Scientist: The target is a MaoC-like domain-containing protein from Gammaproteobacteria.

Its sequence is: MSEQLCGQSDWFTISQEQINQFADVTKDHQYLHVDPERASKTPLGGTIAHGFLYLSLLPHLMLEALLEKIGQVTILNYGVNRLRFITPVRADSSIRLNWAVLSDQKKGEGRLLTIEVIIETQKGGKPAMMAEWLLYIVDE

The starting nanobody, numbered sequentially rather than by an antibody scheme, is: QLQLVESGGGLVQAGGSMRLSCAASGSISNYFMGWHRQAPGKQRELVAAILSVYIYYDDSVKGRFTISRDNTKNTVYLQMNSLKVEDTAVYYCARFDYWDDDKYYWGQGTQVTVSS

Colleague: Every structure and binding outcome here is predicted rather than measured.

Scientist: Changing the binder's tyrosine 54 to threonine, tyrosine 98 to lysine, tryptophan 99 to leucine and tyrosine 104 to isoleucine would impair recognition. True?

Colleague: True, predicted recognition is severely impaired, and no reliable pose emerges. Originally, binder Tyr54 hydrogen-bonds to the target's Gly125 backbone, while Tyr98 and Trp99 both lie against target Met130. Removing so much aromatic surface probably undermines the interface, though no single substitution can be blamed.

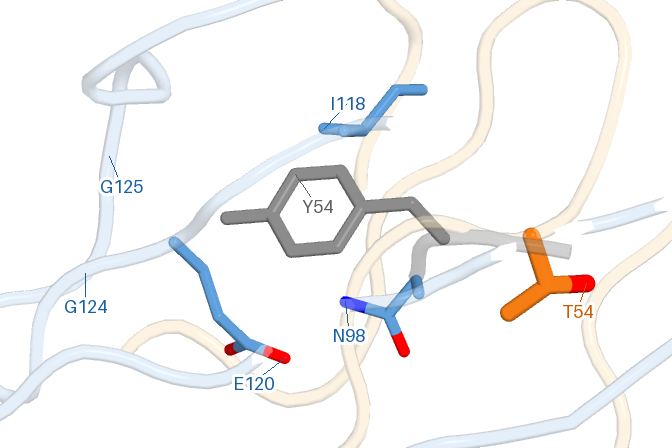
Tyrosine 54 to threonine near target Ile118, Glu120 and Gly125, with the old side chain gray, the new one orange and target residues blue. Dashes in these pictures mark polar contacts in a single prediction; the description keeps to bonds found in a majority of the models.

Scientist: Tell me whether leucine 51 to valine, valine 53 to lysine, tyrosine 54 to arginine and tryptophan 99 to tyrosine improve affinity.

Colleague: No, predicted affinity drops sharply, and the variant cannot be placed with confidence. Binder Val53 originally touches target Cys6 and Ala100, and Tyr54 touches target Ile118. Long, charged side chains may suit those nonpolar neighbours poorly. The starting design remains the parent sequence.

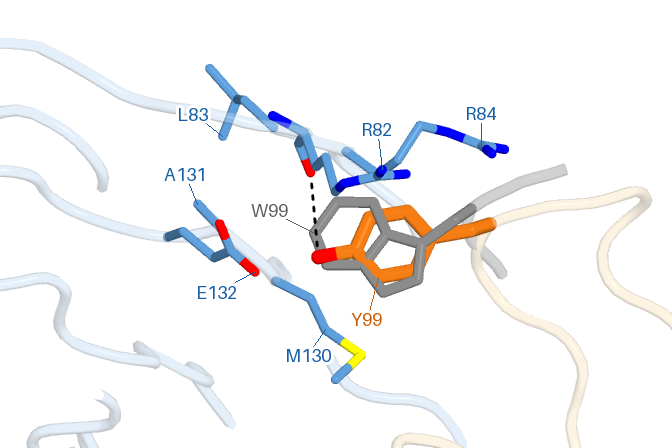
Tryptophan 99 to tyrosine near target Arg82, Leu83, Arg84 and Met130.

Scientist: Does aspartate 102 to glycine reduce the binder's affinity?

Colleague: No, predicted affinity increases, and this becomes the parent sequence. Neither residue at this CDR3 position keeps a contact with the target, although binder Phe32 now reaches target Gly125. Glycine might let the loop settle more comfortably, but the contacts offer no direct explanation.

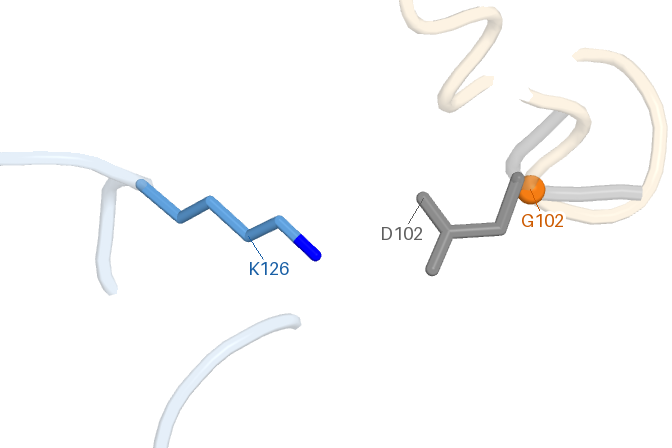
Aspartate 102 to glycine, shown with target Lys126.

Scientist: After tyrosine 98 to arginine, does the nanobody bind more or less avidly?

Colleague: Far less avidly, by prediction. The tyrosine rests against target Ile86, Pro127 and Met130 and makes a backbone hydrogen bond to target Arg84. Arginine keeps only Met130 of these, and forms salt bridges with target Glu116 and Glu132. The new charge pairs apparently cannot repay the lost packing and hydrogen bond.

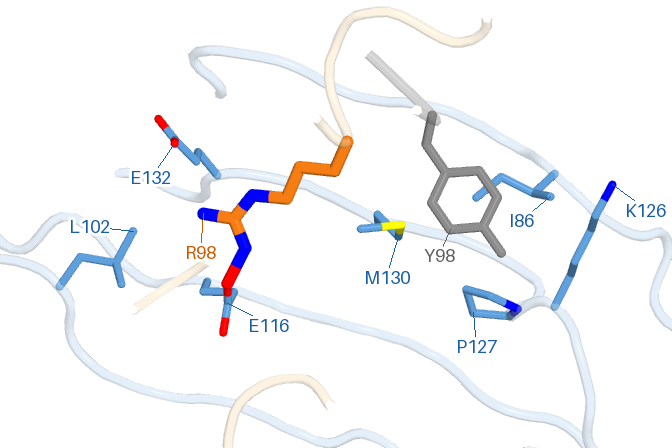
Tyrosine 98 to arginine near target Ile86, Glu116, Met130 and Glu132.

Scientist: Phenylalanine 32 to tyrosine, tyrosine 56 to tryptophan, tyrosine 98 to threonine and tyrosine 104 to isoleucine would impair recognition. True?

Colleague: True, modelled recognition is impaired. Binder Tyr32 gains a hydrogen bond to the target's Gly125 backbone, and Thr98 preserves the backbone bond to target Arg84. However, positions 32, 56 and 98 lose touch with target Lys126, Gly125 and Pro127, respectively. Thinner coverage of that target loop may explain the decline.

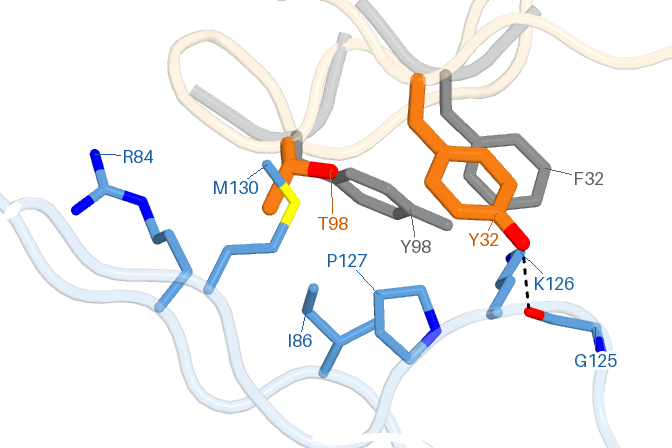
Tyrosine 98 to threonine and phenylalanine 32 to tyrosine near target Arg84, Gly125 and Pro127.

Scientist: Does phenylalanine 32 to glutamate improve affinity?

Colleague: Yes, predicted affinity improves, and the substitution is carried forward. The CDR1 phenylalanine lies along target Gly125, Lys126 and Pro127, whereas glutamate forms a salt bridge with that lysine. Some packing elsewhere goes too, including binder Leu46 against target Gly125, so complementing the lysine's charge seems worth more here than a ring.

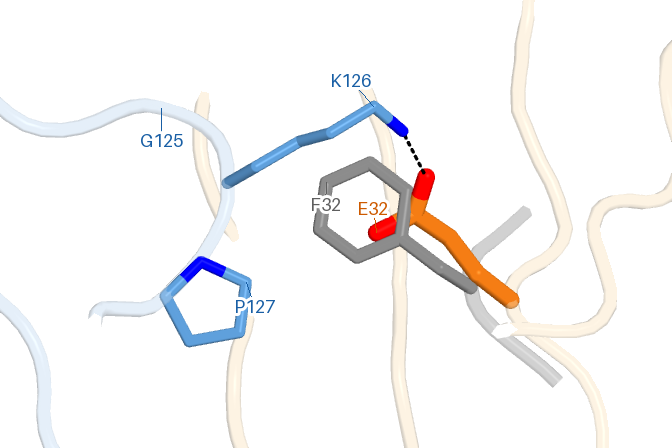
Phenylalanine 32 to glutamate beside target Gly125, Lys126 and Pro127.

Scientist: Do leucine 51 to isoleucine, phenylalanine 96 to tyrosine, tryptophan 99 to phenylalanine and lysine 103 to proline reduce affinity?

Colleague: No, computed affinity seems steady. Binder Phe99 keeps the tryptophan's contacts, and Ile51 adds target Pro127. Meanwhile, target Lys126 loses both its salt bridge with binder Glu32 and its packing with position 96. Gains and losses may cancel, and the parent sequence stays.

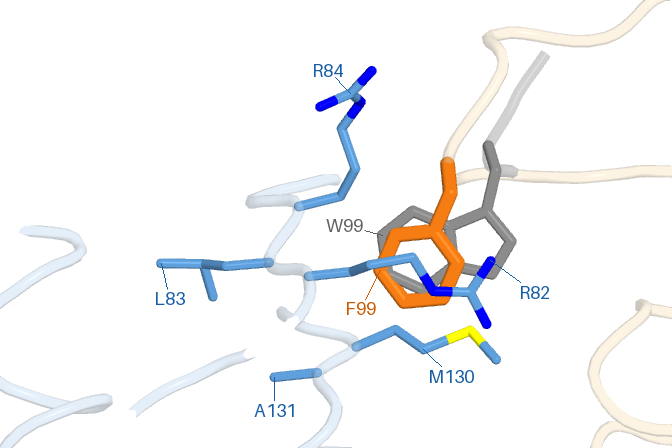
Tryptophan 99 to phenylalanine near target Arg82, Leu83, Arg84 and Met130.

Scientist: With tryptophan 99 to phenylalanine alone, is binding more or less avid?

Colleague: Apparently neither; predicted binding looks unchanged. The smaller ring still covers target Arg82, Leu83, Arg84 and Met130, although this position's backbone hydrogen bond to Arg84 disappears. A single ring seems sufficient for that patch, but this variant is not adopted.

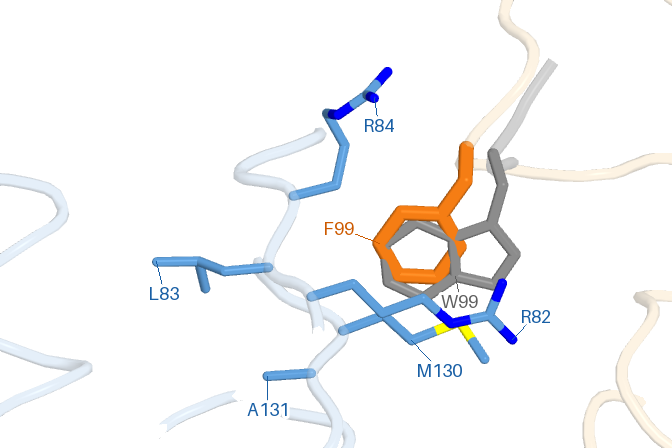
Tryptophan 99 to phenylalanine beside target Arg82, Arg84, Met130 and Ala131.

Scientist: Valine 53 to isoleucine, tyrosine 54 to lysine, tyrosine 56 to tryptophan and tyrosine 98 to glutamate would impair recognition. True?

Colleague: True, predicted recognition suffers greatly, leaving no trustworthy pose. In the parent sequence, Tyr54 covers target Ile118, Tyr98 covers target Ile86, and both meet target Pro127. Burying charges against these hydrophobic residues is probably costly, though the other substitutions may contribute.

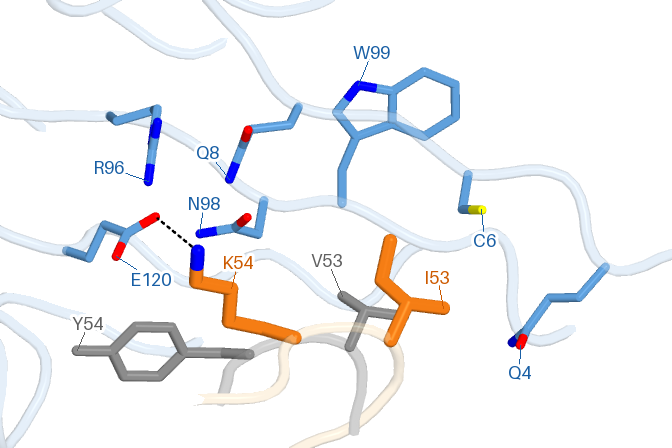
Tyrosine 54 to lysine and valine 53 to isoleucine, shown with target Cys6, Asn98 and Glu120.

Scientist: Tell me whether serine 52 to glycine improves affinity.

Colleague: No, predicted affinity drops. This CDR2 serine hydrogen-bonds to target Glu116, which glycine only grazes, and binder Tyr54 shifts its packing from target Pro127 to target Asn98. In this parent sequence, the hydroxyl may help hold the loop in position.

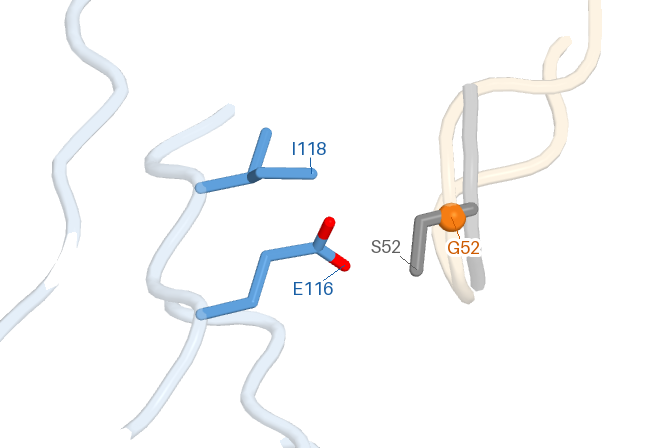
Serine 52 to glycine near target Glu116 and Ile118.

Scientist: Do asparagine 30 to lysine, leucine 51 to valine, phenylalanine 96 to tyrosine and tryptophan 99 to phenylalanine reduce affinity?

Colleague: No, modelled affinity increases, and all four enter the parent sequence. Binder Asn30 has no lasting contact, whereas Lys30 forms a salt bridge with target Glu132. Val51 and Phe99 preserve their predecessors' packing partners, while Tyr96 only brushes target Lys126. The new charge pair is a plausible contributor, but no variant isolates it.

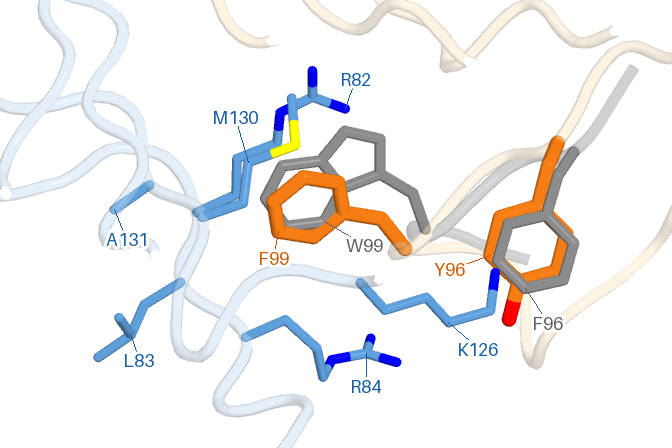
Tryptophan 99 to phenylalanine and phenylalanine 96 to tyrosine near target Arg84, Lys126 and Met130.

Scientist: After serine 52 to lysine, does the nanobody bind more or less avidly?

Colleague: Less avidly, the prediction suggests. Lysine replaces the hydrogen bond to target Glu116 with a salt bridge and leans on target Ile118. However, binder Val51 loses that isoleucine, and binder Lys30 loses target Glu132. The longer side chain appears to gain contacts at the expense of others.

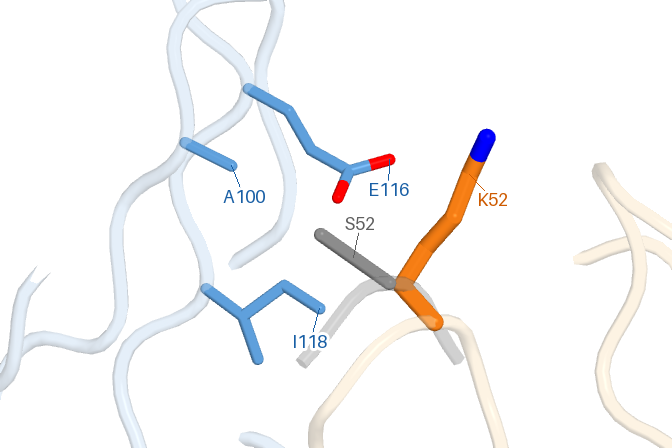
Serine 52 to lysine near target Ala100, Glu116 and Ile118.

Scientist: Tyrosine 96 to aspartate would impair recognition. True?

Colleague: Not true; predicted recognition stays steady. Aspartate turns a glancing contact with target Lys126 into a salt bridge, but binder Tyr98 and Tyr104 both let go of that lysine. Elsewhere, binder Asp101 pairs with target Arg84, while binder Lys30 approaches the like-charged target Arg82. These exchanges seem to balance, and Tyr96 stays.

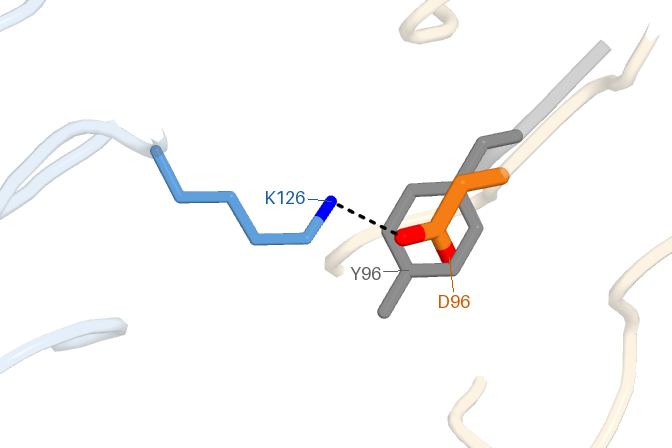
Tyrosine 96 to aspartate beside target Lys126.

Scientist: Does tyrosine 54 to asparagine improve affinity?

Colleague: No, computed affinity falls steeply. The tyrosine spans target Ile118, Glu120, Gly125 and Pro127 and hydrogen-bonds to the Gly125 backbone. Asparagine retains only Ile118 and bonds to target Asn98 instead. It is probably too short to bridge the target's strand and loop.

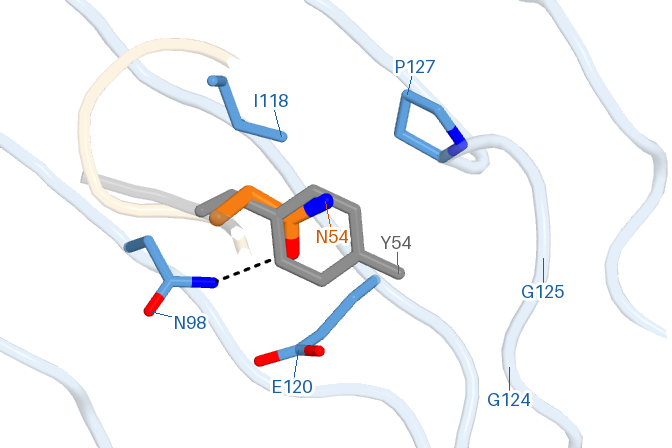
Tyrosine 54 to asparagine near target Asn98, Ile118 and Gly125.

Scientist: In the current parent sequence, does serine 52 to glycine reduce affinity?

Colleague: No, this time predicted affinity seems steady. The hydrogen bond to target Glu116 disappears again, but binder Tyr54 keeps its contacts and binder Asp101 gains a salt bridge with target Arg84. The serine is retained, though its value apparently depends on the surrounding sequence.

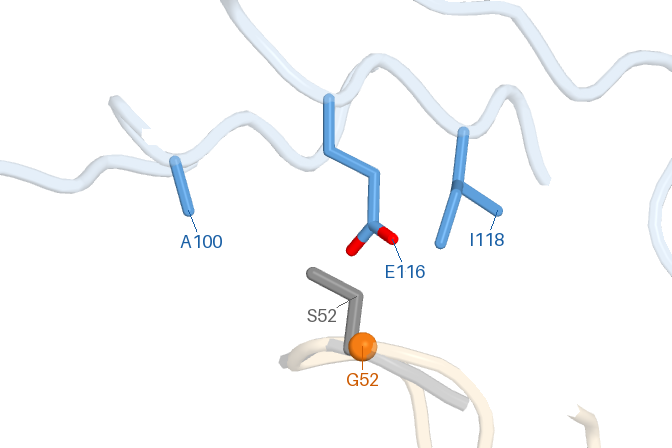
Serine 52 to glycine near target Ala100, Glu116 and Ile118.

Scientist: After tyrosine 54 to methionine, is binding more or less avid?

Colleague: Far less avid, by prediction. Methionine still reaches target Ile118, Glu120 and Pro127, but loses both the packing and the hydrogen bond at target Gly125. Binder Tyr56 also leaves target Lys126. Together with the asparagine variant, this suggests the site favors a rigid ring tipped with a hydroxyl.

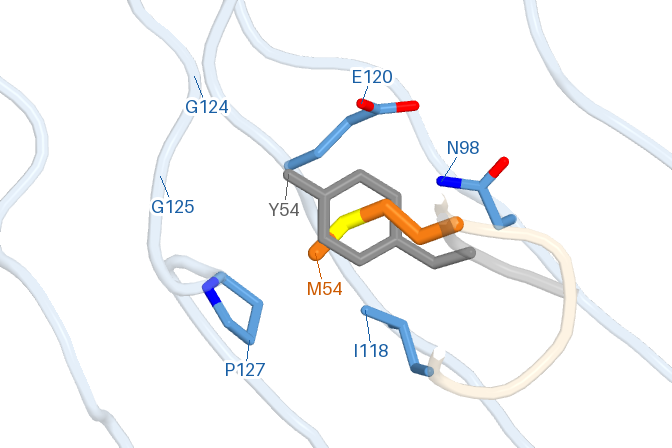
Tyrosine 54 to methionine near target Ile118, Glu120, Gly125 and Pro127.

Scientist: Lysine 30 to arginine, tyrosine 56 to histidine, tyrosine 98 to phenylalanine and phenylalanine 99 to tryptophan would impair recognition. True?

Colleague: True, modelled recognition is badly impaired. Binder Arg30 keeps the salt bridge to target Glu132 but sits near target Arg82, which may repel it. His56 loses target Lys126, and the backbone hydrogen bond to target Arg84 passes from binder position 98 to 99. These modest shifts do not fully explain so large a decline.

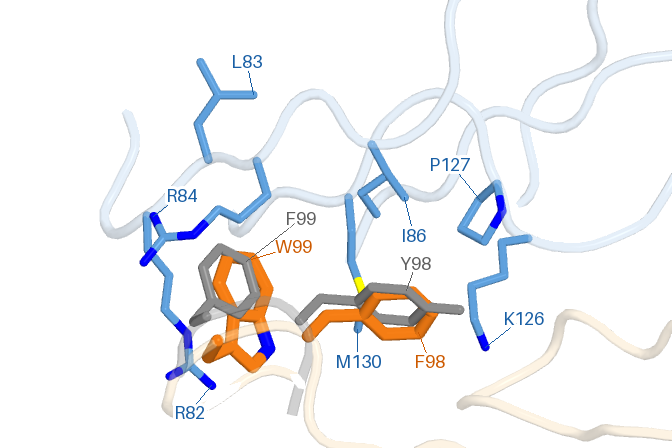
Phenylalanine 99 to tryptophan and tyrosine 98 to phenylalanine near target Arg82, Arg84, Ile86 and Met130.

Scientist: Tell me whether tyrosine 54 to valine, tyrosine 56 to histidine, tyrosine 98 to isoleucine and phenylalanine 99 to glutamine improve affinity.

Colleague: No, predicted affinity plunges, with no dependable pose to inspect. The four original rings cover the target's Gly125 to Pro127 loop and nearby strands. Smaller or more polar replacements probably cannot fill that space, though their individual effects are unresolved.

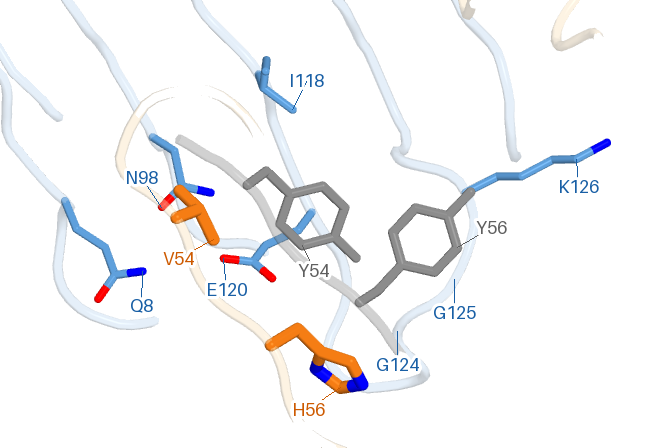
Tyrosine 54 to valine and tyrosine 56 to histidine, shown with target Ile118, Gly125 and Lys126.

Scientist: Which design comes out best overall?

Colleague: The one combining aspartate 102 to glycine, phenylalanine 32 to glutamate, asparagine 30 to lysine, leucine 51 to valine, phenylalanine 96 to tyrosine and tryptophan 99 to phenylalanine. It is predicted to bind far better than the start, with a confidently modelled interface.

Its sequence is: QLQLVESGGGLVQAGGSMRLSCAASGSISKYEMGWHRQAPGKQRELVAAIVSVYIYYDDSVKGRFTISRDNTKNTVYLQMNSLKVEDTAVYYCARYDYFDDGKYYWGQGTQVTVSS

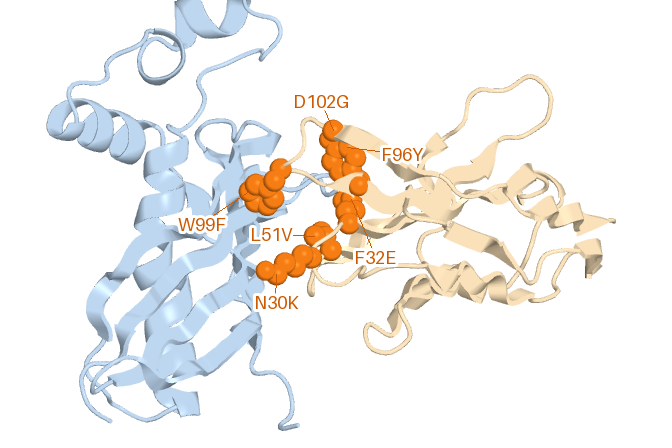
The whole final complex, with the target pale blue, the binder pale orange and side chains that differ from the start as orange spheres.

Scientist: What does this target want from a binder?

Colleague: The predictions favor an aromatic core flanked by complementary charges. Binder Tyr54 links target Ile118 to the Gly125 backbone, while binder Tyr98 covers target Ile86 and Pro127 and makes a backbone bond to Arg84. Binder position 99 accepts phenylalanine or tryptophan against target Arg82 to Arg84 and Met130. An aliphatic residue at binder position 51 and tyrosine at 56 extend that packing.

Around the core, they favor glutamate at binder position 32 facing target Lys126 and, less certainly, lysine at 30 facing target Glu132. Serine suits binder position 52 beside target Glu116, and glycine at 102 seems to help indirectly.

They disfavor replacing binder Tyr54 or Tyr98, removing several rings together, and adding salt bridges that displace existing contacts, as arginine at 98 and lysine at 52 do.